# Mutational analysis of a minibinder against a bacterial 4Fe-4S ferredoxin

A proline in a loop, directly after a cysteine, is the landmark of this site on the target, a bacterial 4Fe-4S ferredoxin iron-sulfur binding domain protein. The binder is a helical miniprotein of 90 residues.

Target sequence: MKYWRIPLDTDQIQVSKGIVYILEERCKGCGFCIEFCPRDVLEMARHYNVKGYHPPRVKKPEDCVNCHYCETICPDFAIYSVEAPAEPKPSEL

Starting binder: GLEELKNYSYEDMDKFIKIMLEDLGGSKRKLMDFIIELRREMLKYGFLKDNEDKYEEIADRLADKYKKSSRAKKAAKLYTLMFYLNALNQ

The predicted pose of the binder on its target:
């Protein structure tokens, strides 16, 4: 869902694209990063990490906007995002 | 054990989230705004051992800004110290 988009032609803030990285071995499977991602980029993986938890996985990498919410909420520092090299066009998705 | 002192407790993080959401009317957005602002204020000072008083002051100031629940203030201070200690141990 595209919650930041406004239908009127207003001045749009340029939105960065992000790339999510997951350090599975640190993750304890709390699911907070999935719950708090505003773009629904993440889901619970079906596999177990070495600690026996289901870590997050990226299901919609193209929807990441590098907001750092996943990084901010994670209690184990198991996930973060970085800026992607390409800029999105404001008039397209 | 000593290893548990290197990382904040998962239970403490869960308690913090529940307490703050109650004070914020269940708003996930307001909770994320609080955590983001807290982290930004802490990063101005870096993660140095001598800055512990600064981090407690930041937690007090931000807890007052959002709600004056004594429970929420205690939770914010605990989160700030646990975040600092966990970041220092990375």

Binder Y8, Y10, M13 and N86 initially surround that proline, P75. Binder helices 2 and 3 cover target F32, F36, Y69, T72 and I73, while helix 5 meets target F77. All structures and binding changes here are computed predictions, not measurements. Each step tests a mutation on the incumbent, the best design so far.

## 1. E4D

E4D leaves predicted binding unchanged and is not kept. Neither acid makes a lasting contact with the target from this position in binder helix 1, so shortening the side chain while preserving its charge has little to disturb.

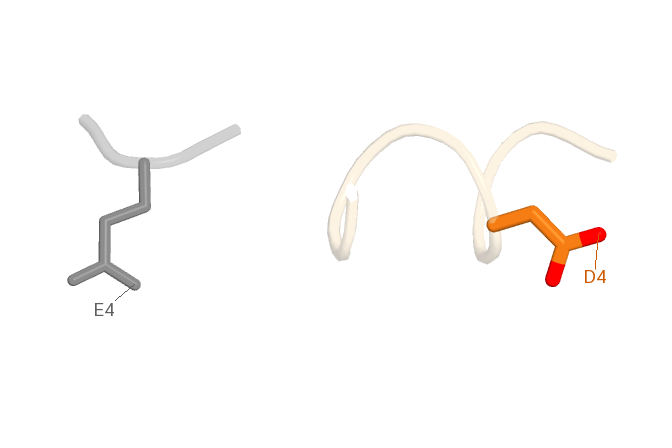
E4D, with the old binder laid onto the new pose, the old side chain gray and the new one orange; target residues, blue in close-ups, are too distant to appear. Throughout, dashed lines are the polar contacts of just the one model drawn; some don't hold up in repeat predictions, and the text doesn't count them.

## 2. M32W

M32W ranks worse than the incumbent and is discarded. The methionine, in binder helix 3, lies against target F36, Y69, T72 and I73. The tryptophan variant cannot be placed reliably, but a rigid indole is plausibly too bulky for a space that suits a flexible chain.

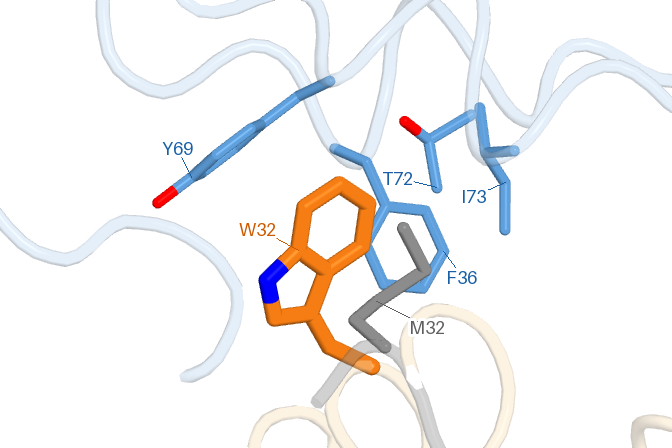
M32W with target F36, Y69, T72 and I73.

## 3. A87M

Predicted affinity holds level with A87M, and alanine stays. Both side chains only graze target F77 from binder helix 5, so the added length finds no new packing. Elsewhere, binder Y10 loses contact with target F32 at no evident cost.

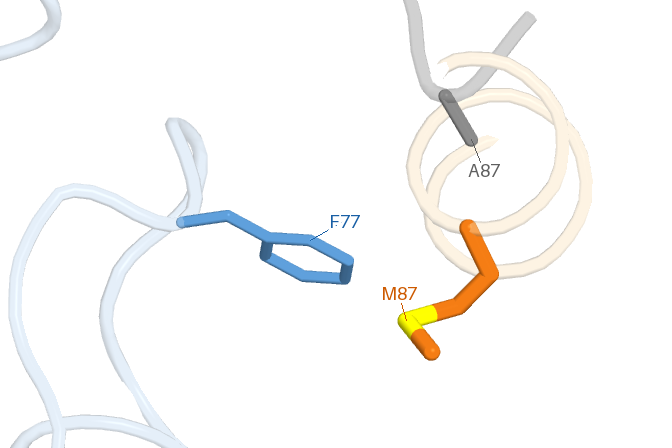
A87M with target F77.

## 4. L31E

L31E is predicted to destabilize the complex and is rejected. The leucine in binder helix 3 rests on target F36, whereas the variant's pose is uncertain. A carboxylate is costly to strip of water and is probably a poor partner for this aromatic ring.

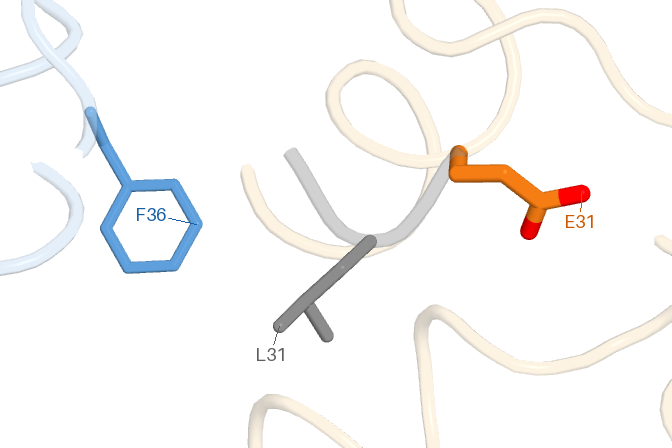
L31E with target F36.

## 5. I17E

With I17E, predicted affinity falls, and the incumbent stands. The isoleucine in binder helix 2 touches target F32 and I73. No dependable geometry emerges for the glutamate variant, though the likely problem is again a charge facing a nonpolar surface.

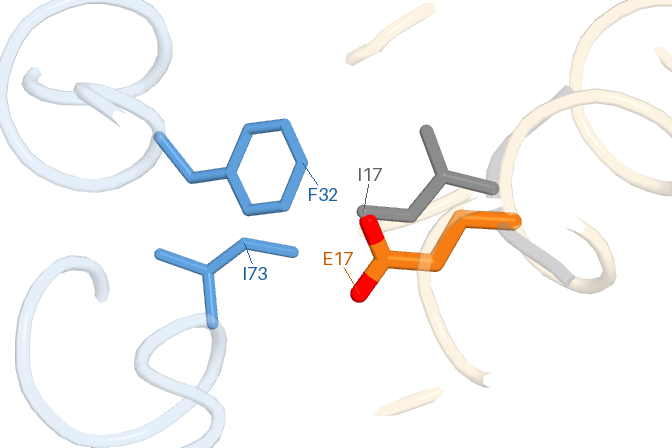
I17E, laid onto the earlier design's pose, with target F32 and I73.

## 6. Y10L

Y10L ranks about level with the incumbent and is not adopted. In binder helix 2, tyrosine contacts target C30, F32 and P75, while leucine contacts target K28 and C30. Binder M82 now reaches P75, which may help offset the loss of the ring.

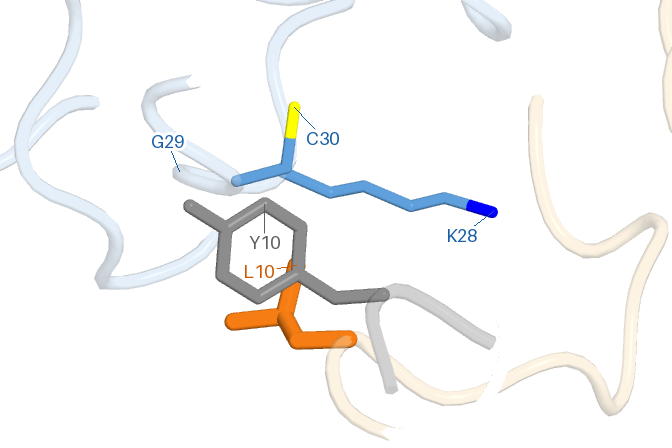
Y10L with target K28, G29 and C30, the old binder laid onto the new pose.

## 7. Y8K

Predicted binding is essentially unchanged by Y8K, so tyrosine remains. This binder loop residue leans on target P75 and hydrogen bonds to its backbone, whereas lysine holds no persistent contact. These interactions appear dispensable despite their place beside the proline.

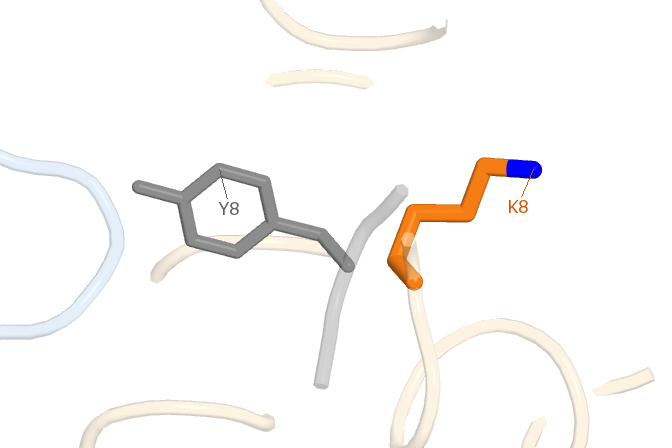
Y8K, with the old binder laid onto the new pose and no target residue near enough to draw.

## 8. K30L

K30L has no clear effect on predicted affinity and is set aside. Although it lies in binder helix 3, neither side chain engages the target. Binder F83 gains contact with target P75 and binder I17 loses target I73, with no apparent net consequence.

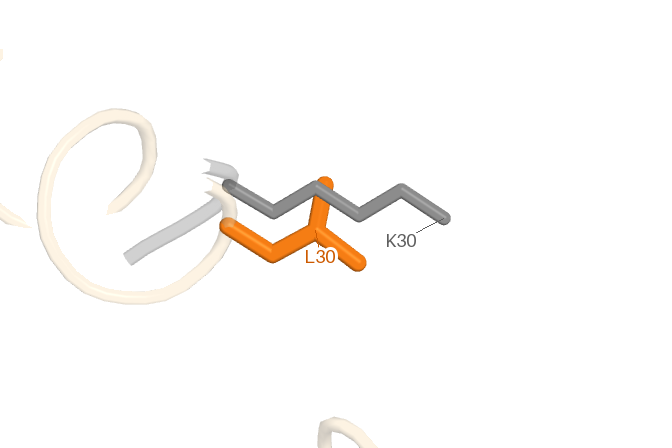
K30L, with no target residue within drawing range.

## 9. R39E

R39E reduces predicted binding and is dropped. From binder helix 3, arginine hydrogen bonds to the backbone of target E71 and to T72, against which it also packs. The variant's placement is unresolved, but glutamate cannot donate hydrogen bonds as arginine does, and its charge may be unwelcome near E71.

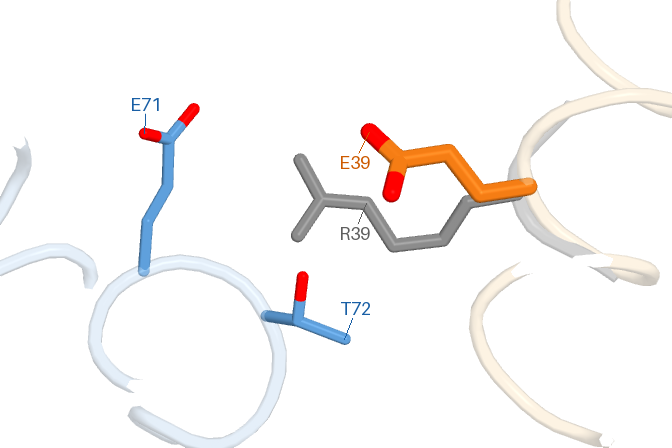
R39E, laid onto the earlier design's pose, with target E71 and T72.

## 10. N86A

The ranking scarcely moves with N86A, which is not carried forward. Alanine in binder helix 5 preserves the packing against target F77 but gives up the hydrogen bond to the target P75 backbone. That bond seems to add little here, perhaps because water can replace it.

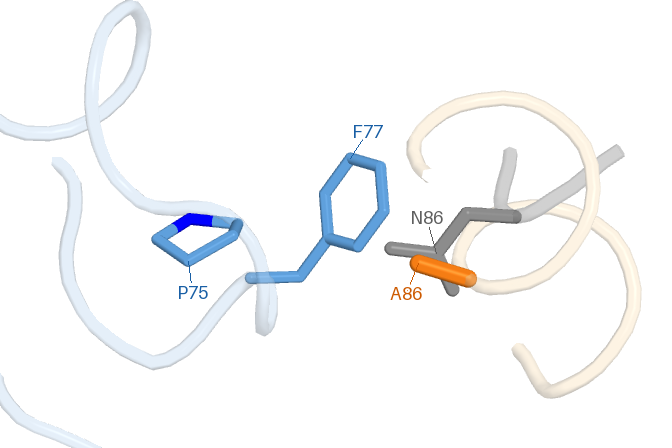
N86A with target P75 and F77.

## 11. Y79S

Y79S is predicted neither to stabilize nor to destabilize the complex, and the incumbent is retained. Serine loses the tyrosine's marginal contact from binder helix 5 to target T72. Helix 2 contacts also shift: binder Y10 trades target F32 for K28 and D76, binder M13 and I17 leave target I73, and binder D14 approaches the like charge of target E35.

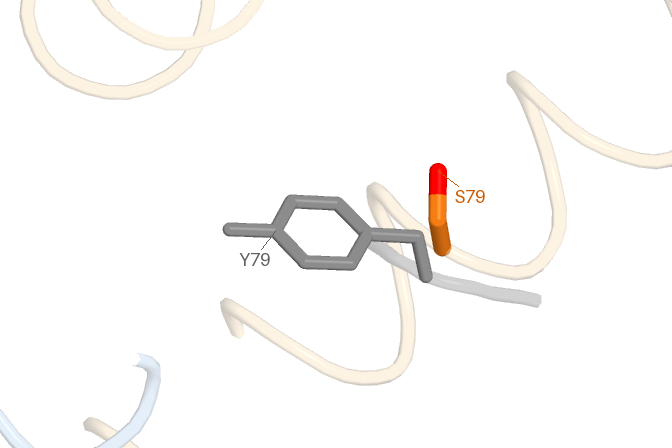
Y79S, with the old binder laid onto the new pose and no target residue close enough to show.

## 12. M32D

Predicted affinity falls with M32D, so methionine is kept. The variant yields no trustworthy pose. Aspartate is short and charged, and presumably cannot replace the nonpolar packing against target F36, Y69, T72 and I73.

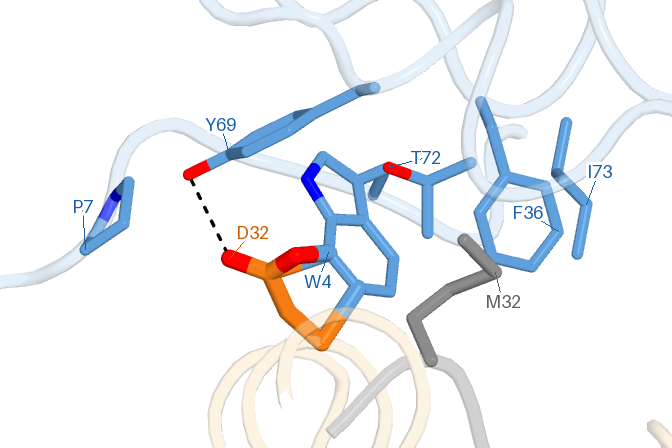
M32D with target W4, P7, F36, Y69, T72 and I73.

## 13. D14R

Predicted affinity rises sharply with D14R, and this variant becomes the incumbent. The aspartate in binder helix 2 merely brushes target F32. Arginine lies along that ring, hydrogen bonds to the backbone of target C30 and forms a salt bridge with target E35. Its reach and positive charge probably explain the gain, together with removal of an acid near E35.

Other contacts adjust as well. Binder Y10 leaves target F32 for K28 and a hydrogen bond to D76, and binder N86 settles against target P75. Binder M13 loses its packing with target I73, as does binder K28 with target E35.

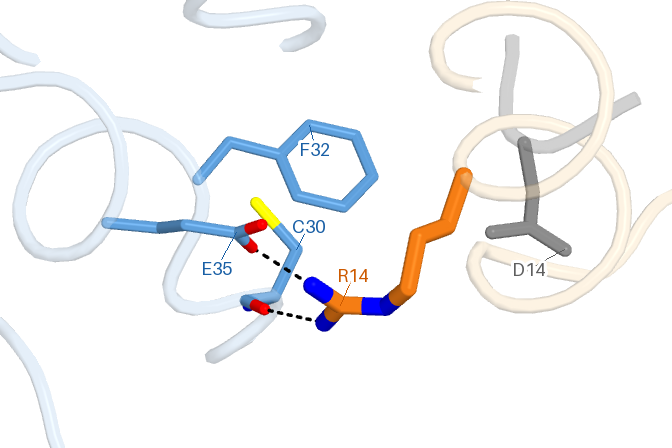
D14R with target C30, F32 and E35.

## 14. Y84R

Y84R ranks far worse than the new incumbent and is rejected. Neither residue makes sustained contact with the target from binder helix 5. Binder M13 loses target P75 and binder K28 gains a hydrogen bond to the target E35 backbone, but these shifts do not explain so large a drop. The tyrosine may support the binder's own fold.

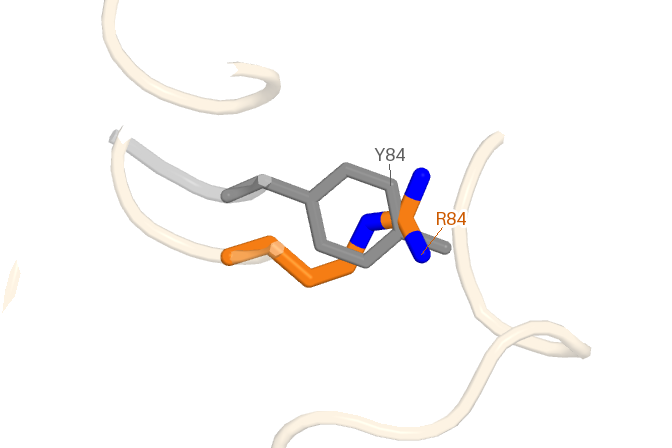
Y84R, with no target residue near enough to draw.

## 15. M32V

M32V is predicted to destabilize the complex strongly and is discarded. Valine still touches target Y69 and T72 but no longer reaches F36 or I73, and the salt bridge from binder R14 to target E35 disappears. Binder I35 picks up I73 without rescuing the ranking. Taken with tryptophan and aspartate, this suggests that the position needs methionine's length and flexibility as well as its nonpolar character.

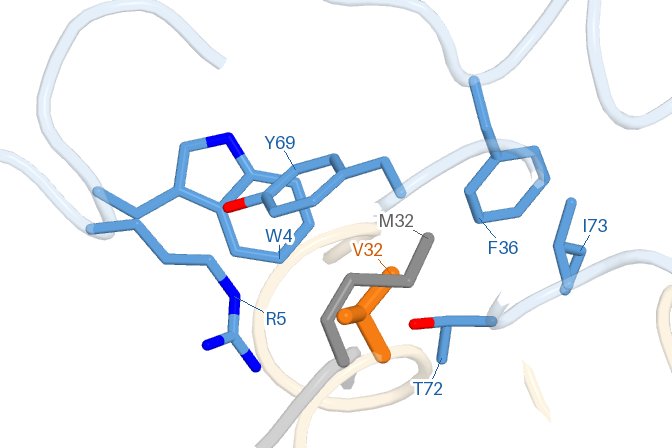
M32V with target W4, R5, F36, Y69, T72 and I73.

## 16. M13F

Predicted binding is reduced by M13F, which is not kept. In the incumbent, this methionine of binder helix 2 sits against target F32 and P75, while phenylalanine only skims F32. The stiffer ring apparently cannot follow the same path between them.

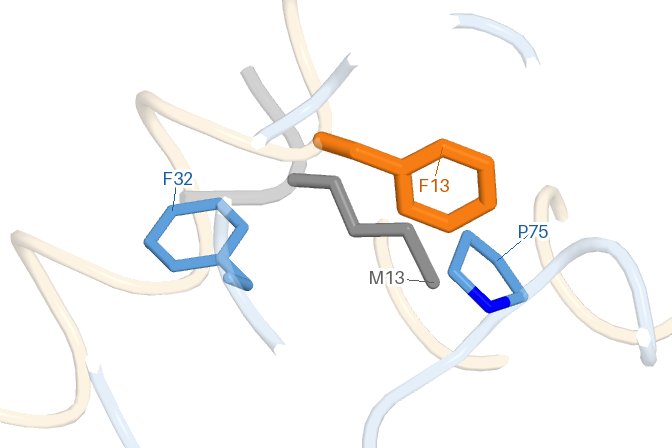
M13F with target F32 and P75.

## 17. Y10D

With Y10D, predicted affinity falls steeply, and tyrosine stays. The binder tyrosine now covers target K28, C30 and P75 and hydrogen bonds to D76. Aspartate retains only the K28 packing and puts a negative charge near D76, so lost surface and repulsion probably both contribute.

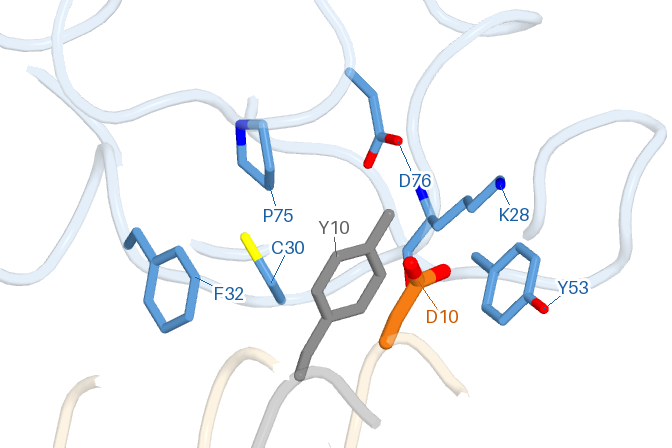
Y10D with target K28, C30, F32, Y53, P75 and D76.

## 18. Y10Q

Y10Q ranks far worse and is not adopted. Glutamine keeps target K28 and C30 but loses P75 and D76, and binder R14 loses its salt bridge to target E35. Because glutamine is neutral, repulsion alone cannot account for this position's sensitivity. Leucine also lacks the P75 contact yet is tolerated in step 6, which points to a need for nonpolar bulk, although that comparison precedes D14R.

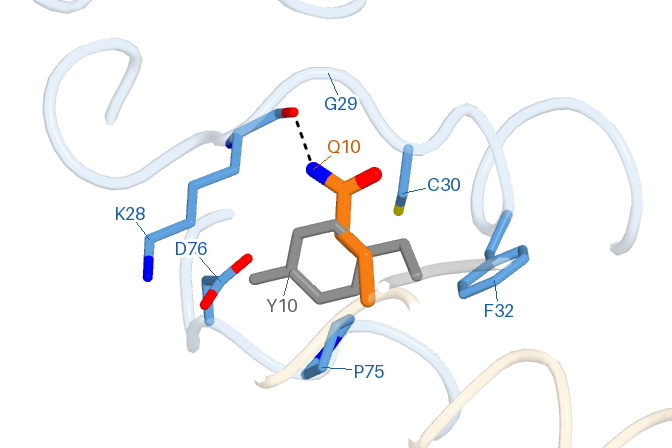
Y10Q with target K28, G29, C30, F32, P75 and D76.

## 19. I36R

I36R improves predicted binding and is carried forward. In the incumbent, this isoleucine of binder helix 3 has only a glancing contact with target T72, and arginine lightly touches target C67 and T72. Such slight contacts do not explain the gain. A polar side chain may simply suit the edge of the interface better.

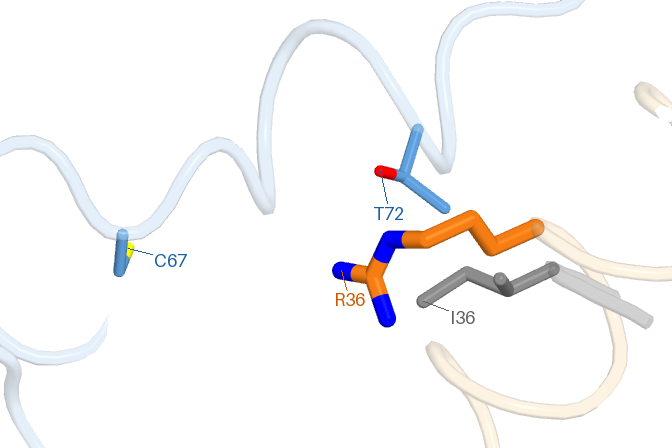
I36R with target C67 and T72.

## The resulting design and the target's preferences

The best design overall combines D14R and I36R. It ranks far better than the starting binder, and its interface is predicted with confidence.

Final binder: GLEELKNYSYEDMRKFIKIMLEDLGGSKRKLMDFIRELRREMLKYGFLKDNEDKYEEIADRLADKYKKSSRAKKAAKLYTLMFYLNALNQ

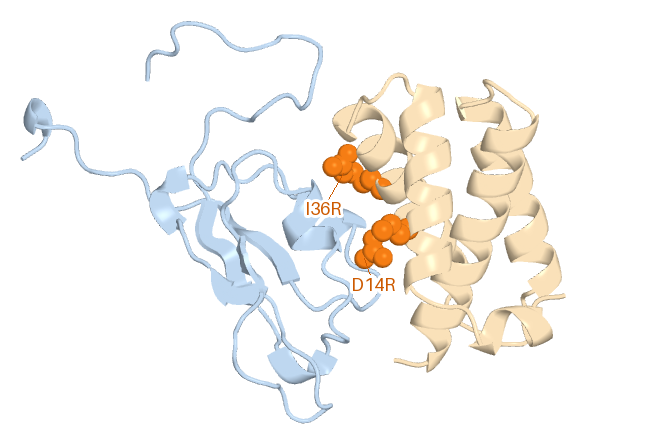
The final complex, with the target pale blue, the binder pale orange and the side chains that differ from the start as orange spheres.

The predictions favor a nonpolar center, in which binder M13, I17, L31, M32 and the untested I35 cover target F32, F36, Y69, T72, I73 and P75. Shape appears to matter alongside polarity, since flexible methionine outranks every replacement tried at binder positions 13 and 32.

Around this center they favor arginine at binder position 14, reaching target C30, F32 and E35, and at 39, bonding to the target E71 backbone. Arginine is also preferred at 36, for less clear reasons. Binder position 10 is well served by tyrosine, which joins packing to a hydrogen bond with target D76. Binder helix 5 covers target P75, D76 and F77, although single mutations at 86 and 87 make little difference in the starting design.

The predictions argue against acids at binder positions 10, 14, 17, 31, 32 and 39, glutamine at 10, bulky rings at 13 and 32, and a shortened chain at 32. They also disfavor arginine in place of binder Y84, even though that residue lies outside the modelled contact surface.